Researcher: The target is barstar from Streptomyces: MAVFYDYFSAPDDRAAASAFAEGPEDAGFDTVCVKAIDPAVLLSQAVALLVREPFSRVIEYPRFCDLVTSPEAENICVLTLPDEMRDALAAAPCERLAEICIPWAQAEEFHGATDPGSLADFLNELAAVAGRARPLAHRLYCRVLV

The starting minibinder is: SRELKEEFGERVLELLERVKRKDKGDRSIDREDLLEEYQELMDMADELGPPEVLAGIILFIAYLKIMR

Predicted starting complex, target first:
């Protein structure tokens, strides 16, 4: 079963929660859609590589994957992402994003089903969203669609 | 089936309680046993449908936050 992840920026939790039903792209939020790259494990591994910190430190960031929608939702939820992730992505040069994708593609959770080029395309798009969000003090979120 | 969905729900709650007990220092609870049950629940959720898969994702995130 494929799980889809919509990474997007929004001014606050209330605005982000409003993207629940239609999805953030259709609701007009700055969005990157991806399949199978989850925020809690895979994106956190990428950020850990990016900032040269252990995975365990990244998942300790405030706002790490806090649920902003009802836990009783049937197949959709919206999660917060730490501002530290936004800032690291926004500050990263394109060359650094490409560099970390080589070891990132080796993560066991990908099961060999990815490549550094595809991952770099995703990170460059997400970094652009983060770069636009940071000067506006907008935060990052992830909508999970099952 | 309705019976399988009820079994899934009960096992999710039991697993969450075991995770909480391990976090509080219960040394009789092995981390690998928790992960094995989680894998079985995710296999079960795939057969049941999107609500159960989402519940499993949320459960795993809760586990990470407890163990951080």
């Amino acid at each position: 079963m494929a799980v889809f992840y919509d990474y997007f920026s929004a001014p606050d939790d209330r605005a982000a929660a409003s993207a629940f039903a239609e999805g953030p792209e259709d609701a007009g939020f700055d969005t990157v859609c991806v399949k199978a790259i989850d925020p809690a494990v895979l994106l956190s591994q990428a950020v850990a590589l990016l900032v040269r910190e252990p995975f365990s430190r990244v998942i300790e960031y405030p706002r790490f994957c806090d649920l902003v929608t009802s836990p009783e939702a049937e197949n959709i939820c919206v999660l917060t992402l730490p501002d530290e992730m936004r800032d690291a992505l926004a500050a990263a040069p394109c060359e650094r994003l490409a560099e970390i994708c080589i070891p990132w593609a080796q993560a066991e959770e990908f099961h060999g089903a990815t490549d550094p080029g595809s991952l770099a395309d995703f990170l460059n798009e997400l970094a652009a969203v983060a770069g636009r969000a940071r000067p506006l003090a907008h935060r990052l979120y992830c909508r999970v669609l099952v | 089936s309705r019976e399988l969905k009820e079994e899934f729900g009960e096992r999710v709650l039991e697993l969450l309680e075991r995770v909480k007990r391990k976090d509080k220092g219960d040394r009789s609870i092995d981390r690998e046993d928790l992960l094995e049950e989680y894998q079985e629940l995710m296999d079960m959720a795939d057969e049941l449908g999107p609500p159960e898969v989402l519940a499993g994702i949320i459960l795993f995130i809760a586990y990470l936050k407890i163990m951080r």

Where do they meet?

Modeller: The structures and outcomes here are all computed, not measured. The binder's third helix lays Val53, Leu54, Ile57, Phe60 and Ile61 across a largely nonpolar target surface that includes Val3, Ala40, Val41, Ile76, Leu79 and Val146. Further along, binder Lys65 forms a salt bridge with target Asp66, and binder Arg68 hydrogen-bonds to the backbone of target Ile59.

Researcher: Is putting leucine in place of the binder's Ile61 and isoleucine in place of Leu64 neutral for binding?

Modeller: No, it's predicted to be very detrimental. Ile61 originally rests against target Ala40, Cys65 and Leu79, while Leu64 grazes the neighbouring patch. The mutant has no reliable docked structure. Both mutations keep size and hydrophobicity, so branching probably matters. The starting design remains our template, the best design so far.

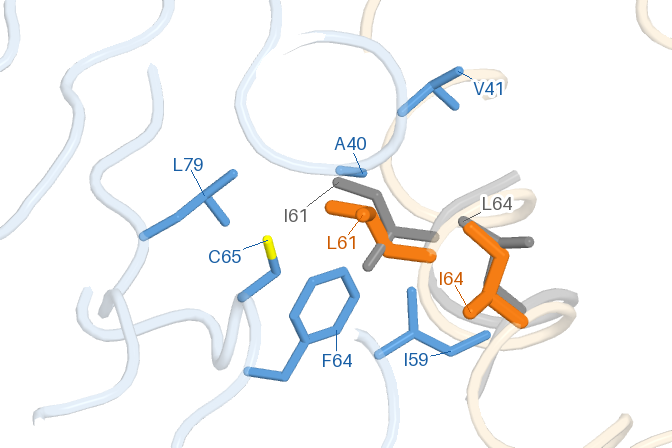
Leucine in place of Ile61 and isoleucine in place of Leu64 near target Ala40, Phe64 and Leu79, with old side chains gray, new ones orange and target residues blue. Only one of the repeated predictions is pictured each time, with dashes for its possible hydrogen bonds; the text follows the consensus of the predictions, so the two can differ.

Researcher: Which direction does binding move with arginine in place of Phe60?

Modeller: Nowhere much; the prediction stays flat. Arginine gives up the ring's contact with target Val41, and binder Pro50 leaves target Met1 and Val146. New first-helix contacts may compensate, including a salt bridge from binder Lys5 to target Glu74. The template is unchanged.

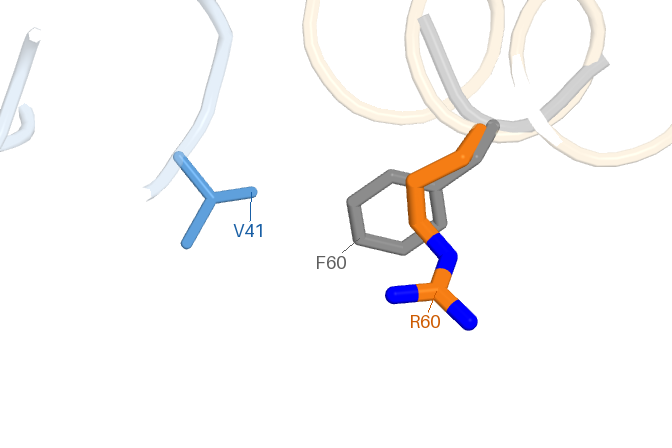
Arginine in place of Phe60, with target Val41.

Researcher: Does binding survive serine in place of Ile57 and tyrosine in place of Ile61 intact?

Modeller: No, predicted binding weakens sharply, and the binder's placement becomes uncertain. Serine may forfeit Ile57's nonpolar contact with target Val3, and tyrosine may be too bulky beside target Ala40, Cys65 and Leu79. Their effects can't be separated.

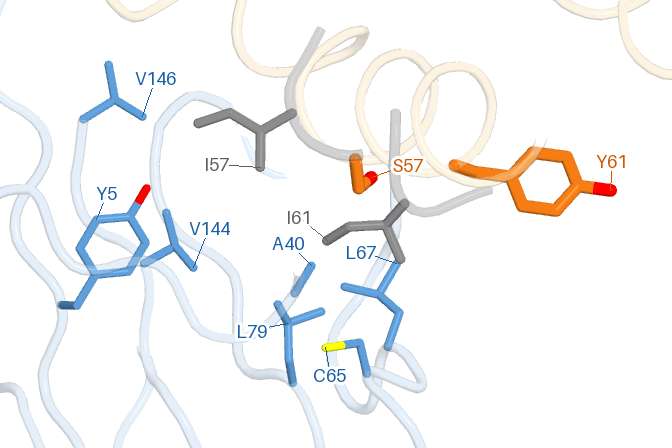
Serine in place of Ile57 and tyrosine in place of Ile61, overlaid on the template's pose near target Tyr5, Ala40, Cys65 and Leu79.

Researcher: Is isoleucine in place of Leu64 neutral on its own?

Modeller: No, it's predicted to be detrimental. Leucine lightly touches target Ala40, Val41, Ile59 and Phe64, whereas isoleucine sits more firmly against the last two, so contacts alone don't explain it. Its beta branch may suit the helix less well. The earlier double mutant fares worse, suggesting that leucine at 61 adds harm there.

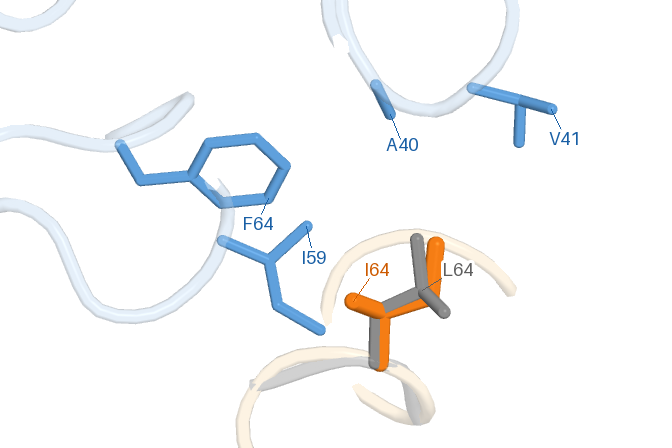
Isoleucine in place of Leu64, with target Ala40, Val41, Ile59 and Phe64.

Researcher: Which way does binding go with tyrosine in place of Val12?

Modeller: Upward, in the prediction. Neither side chain at this first-helix position holds a consistent contact with the target here, so the cause is unclear. This mutant becomes the template.

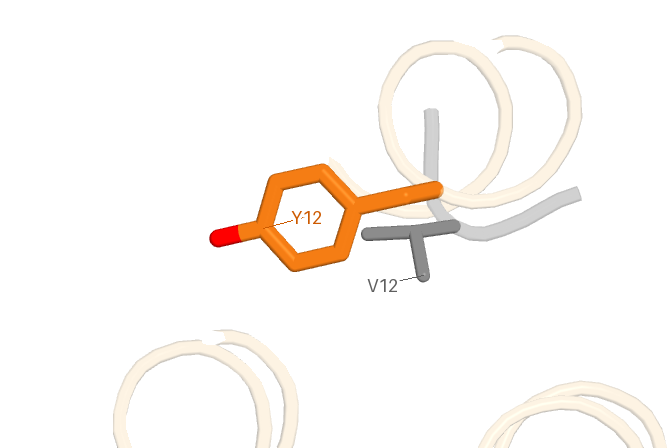
Tyrosine in place of Val12, with no target residue near enough to show.

Researcher: Does binding withstand tyrosine in place of Lys22 and serine in place of Asp46?

Modeller: Yes, and it's predicted to improve. Asp46 only brushes target Met1, and Lys22 and both replacements make no lasting target contact. Elsewhere, binder Tyr12 and Leu13 settle against target Pro71, with Tyr12 hydrogen-bonding to its backbone, while binder Pro50 and Leu64 shed contacts. The benefit may therefore be indirect. Both mutations carry forward.

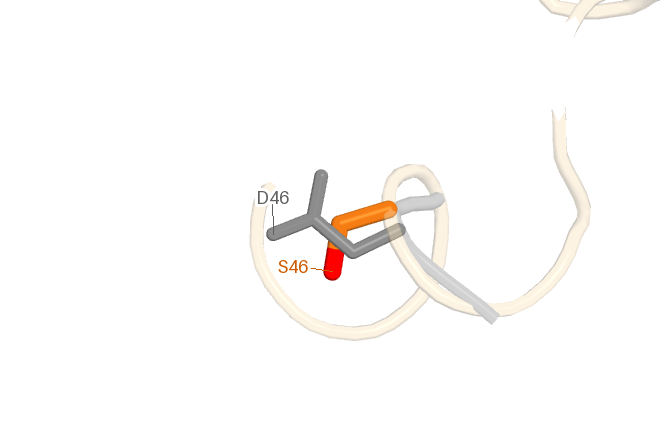
Serine in place of Asp46, with the old binder overlaid on the new pose and no target residue within range.

Researcher: Is histidine in place of Phe60 a neutral change as far as binding goes?

Modeller: No, it's predicted to be highly beneficial, and it joins the template. The smaller, more polar ring only skims target Val41, where phenylalanine packs. Binder Leu64 gains contact with target Ala40, and binder Lys5 pairs with target Glu74. Perhaps histidine lets the helix seat better. The salt bridge alone is an unlikely explanation, since it also appears with the neutral arginine mutant.

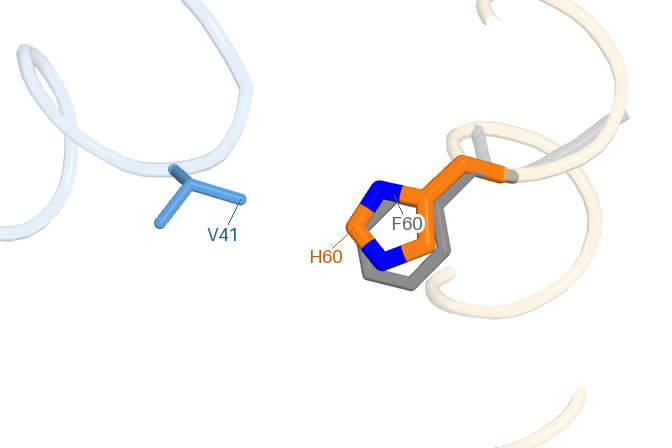
Histidine in place of Phe60, with target Val41.

Researcher: Which direction does binding move with phenylalanine in place of Leu13?

Modeller: Steeply downward, as modelled. Both side chains lie against target Pro71 and Glu72, but binder Tyr12 loses its backbone hydrogen bond, and binder Asp23 approaches the similarly negative target Asp66. The larger ring may nudge the first helix out of position.

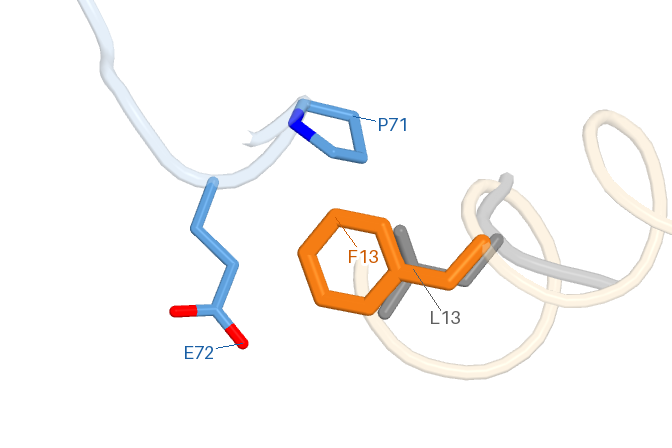
Phenylalanine in place of Leu13, with target Pro71 and Glu72.

Researcher: Does binding survive phenylalanine in place of Leu64 intact?

Modeller: No, it's expected to weaken greatly. The ring trades leucine's contacts with target Ala40 and Phe64 for target Val41, Phe55 and Ile59. Binder Lys5 and Leu54 both lose target Glu74, suggesting that accommodating the bulk disturbs distant parts of the interface.

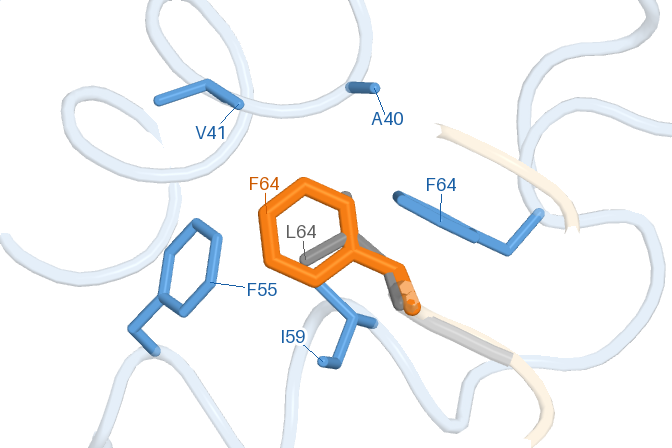
Phenylalanine in place of Leu64, among target Ala40, Val41, Phe55, Ile59 and Phe64.

Researcher: Are phenylalanine in place of Tyr12 and glutamate in place of Lys65 neutral together?

Modeller: No, they're predicted to be severely detrimental, leaving no dependable binding arrangement. Phenylalanine lacks the hydroxyl for bonding to target Pro71. Glutamate can't donate lysine's hydrogen bonds to the backbone of target Phe64 and Cys65, and it would face target Asp66 with a like charge. Either mutation could contribute.

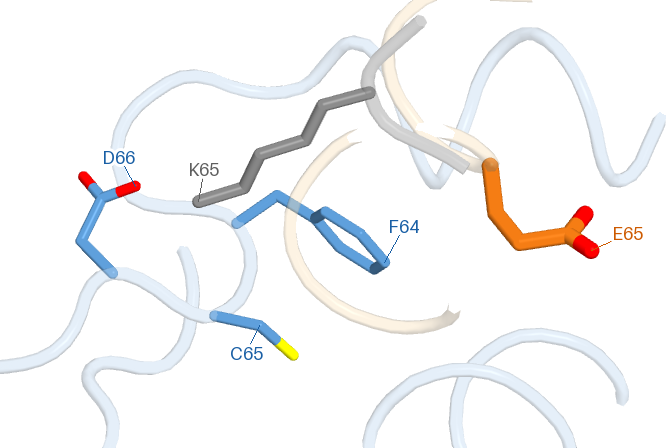
Glutamate in place of Lys65, overlaid on the template's pose beside target Phe64, Cys65 and Asp66.

Researcher: Where does binding go with threonine in place of Lys65?

Modeller: Far downward, by prediction. Threonine keeps neither the backbone hydrogen bonds nor the salt bridge, and binder Arg68 stops packing against target Ile59. Polarity alone seems insufficient: this spot appears to need lysine's reach and positive charge.

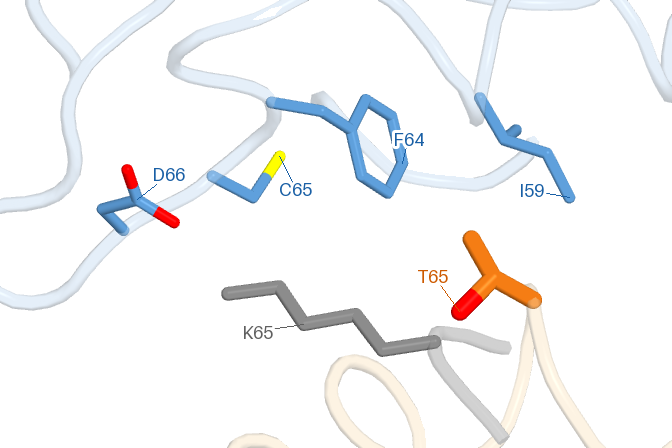
Threonine in place of Lys65, with target Ile59, Phe64, Cys65 and Asp66.

Researcher: Does binding hold up with tryptophan in place of Val53 and valine in place of Ile58?

Modeller: No, computed binding weakens substantially. Tryptophan retains contact with target Met1 and Val146, but the shortened residue 58 scarcely reaches target Leu67. The binder's Lys5 salt bridge and Tyr12 hydrogen bond vanish, and its Asp23 nears target Asp66. Added bulk, lost packing or both could be responsible.

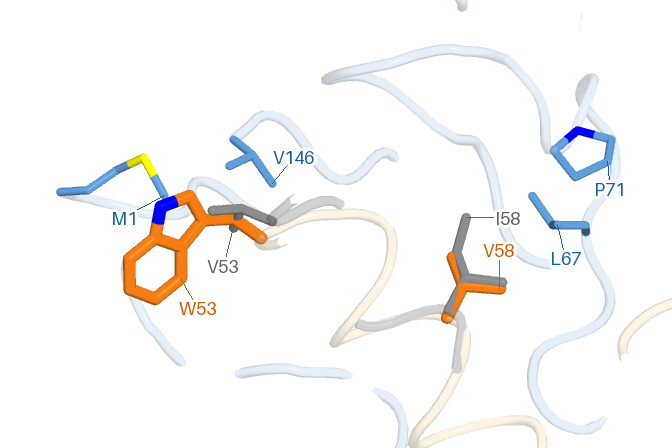
Tryptophan in place of Val53 and valine in place of Ile58, with target Met1, Leu67, Pro71 and Val146.

Researcher: Is glutamate in place of Leu13 a neutral change?

Modeller: No, it carries a large predicted penalty. Leucine's packing against target Pro71 and Glu72 disappears, along with binder Tyr12's hydrogen bond. A carboxylate is probably a poor partner for a nonpolar proline ring and another acid.

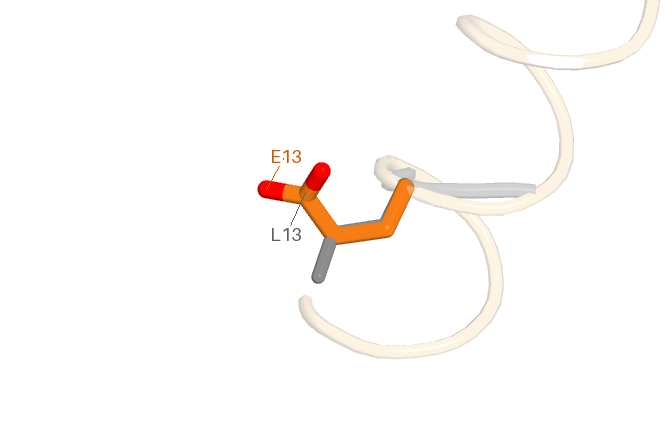
Glutamate in place of Leu13, with the old binder overlaid on the new pose and no target residue close enough to show.

Researcher: Which direction does binding move with serine in place of Pro51 and lysine in place of Val53?

Modeller: Upward, as computed. Serine, like proline, just grazes target Glu74. Lysine keeps valine's contact with target Val146 and replaces packing against target Met1 with a hydrogen bond to its backbone. A long carbon chain with an amine tip plausibly suits both roles, though neither mutation is tested alone. Both enter the template.

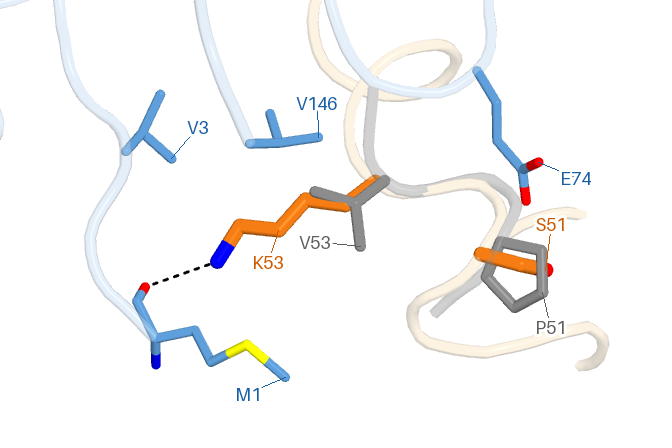
Lysine in place of Val53 and serine in place of Pro51, with target Met1, Val3, Glu74 and Val146.

Researcher: Does binding survive alanine in place of Leu64 intact?

Modeller: No, modelled binding weakens drastically, and no convincing complex emerges. In the template, leucine spans target Ala40, Ile59 and Phe64. A methyl group is probably too short to do that. With isoleucine and phenylalanine also losing, the patch seems selective for both size and shape.

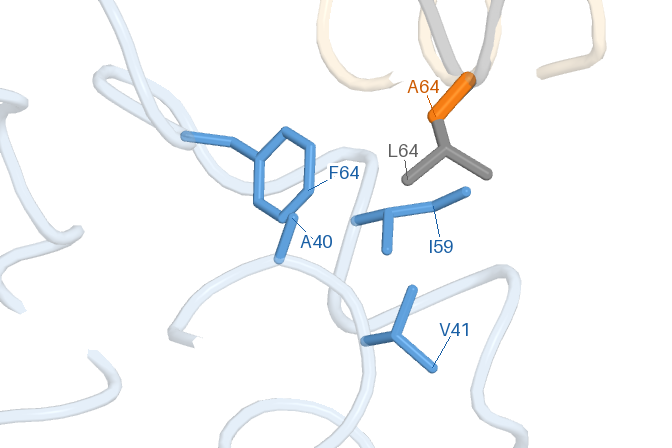
Alanine in place of Leu64, overlaid on the template's pose near target Ala40, Val41, Ile59 and Phe64.

Researcher: Is it neutral to put alanine in place of Leu13 and tyrosine in place of Leu16?

Modeller: No, the prediction is much worse. Both leucines rest on target Pro71. Alanine falls out of contact, tyrosine only brushes target Leu67 and Pro71, and binder Tyr12, Ile58 and Leu64 lose some packing. The pair seems to loosen the fit across both helices.

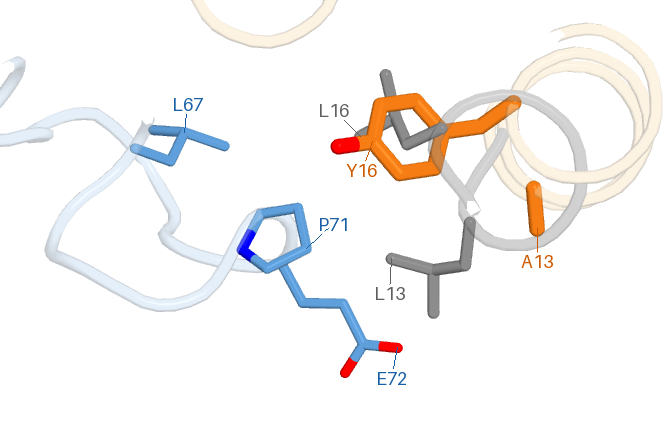
Tyrosine in place of Leu16 and alanine in place of Leu13, with target Leu67, Pro71 and Glu72.

Researcher: Which way does binding move with lysine in place of Leu16 and leucine in place of Ile57?

Modeller: Sharply downward in the prediction, with no trustworthy placement to inspect. Lysine would bring charge to the nonpolar contact with target Pro71, while leucine would alter the shape facing target Val3. Either might be the problem.

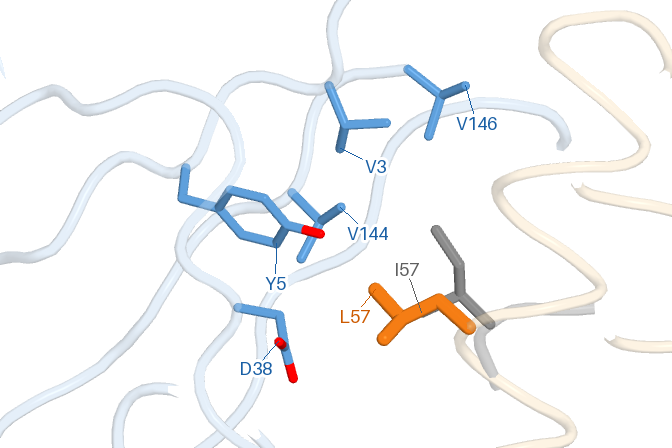
Leucine in place of Ile57, with target Val3, Tyr5, Asp38, Val144 and Val146.

Researcher: Which design comes out best overall?

Modeller: The one carrying Tyr12, Tyr22, Ser46, Ser51, Lys53 and His60. It is predicted to bind far better than the start, with a confidently modelled interface: SRELKEEFGERYLELLERVKRYDKGDRSIDREDLLEEYQELMDMASELGPSEKLAGIILHIAYLKIMR

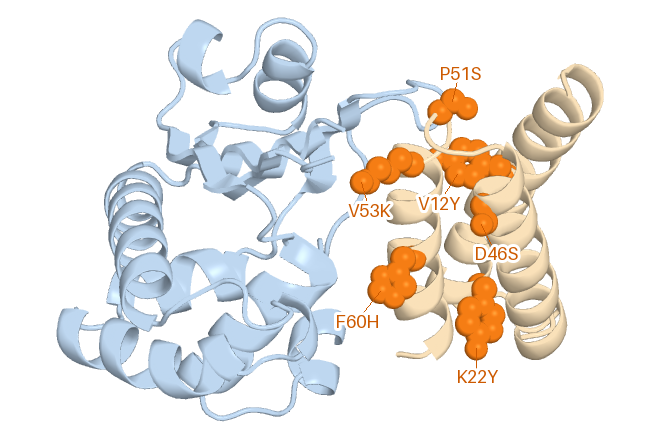
The whole final complex, with the target pale blue, the binder pale orange and side chains that differ from the start as orange spheres.

Researcher: What does this target want from a binder?

Modeller: The predictions favor an aliphatic face on the binder's third helix: Leu54, Ile57, Ile58, Ile61 and Leu64. At 64, smaller, larger and differently branched replacements all lose. Evidence for 57, 58 and 61 comes from paired mutations, and for 54 from contacts alone.

Around that face, they favor long, positive binder side chains, above all Lys65 against target Asp66 and the adjacent backbone. Binder Lys53 and Arg68 also reach target backbone, and Lys5 meets target Glu74. Histidine is preferred to phenylalanine at binder position 60. On the first helix, Tyr12, Leu13 and Leu16 cover target Pro71.

The predictions argue against an aromatic or acidic residue at binder position 13, giving up Lys65, and assuming that similar hydrophobic side chains are interchangeable.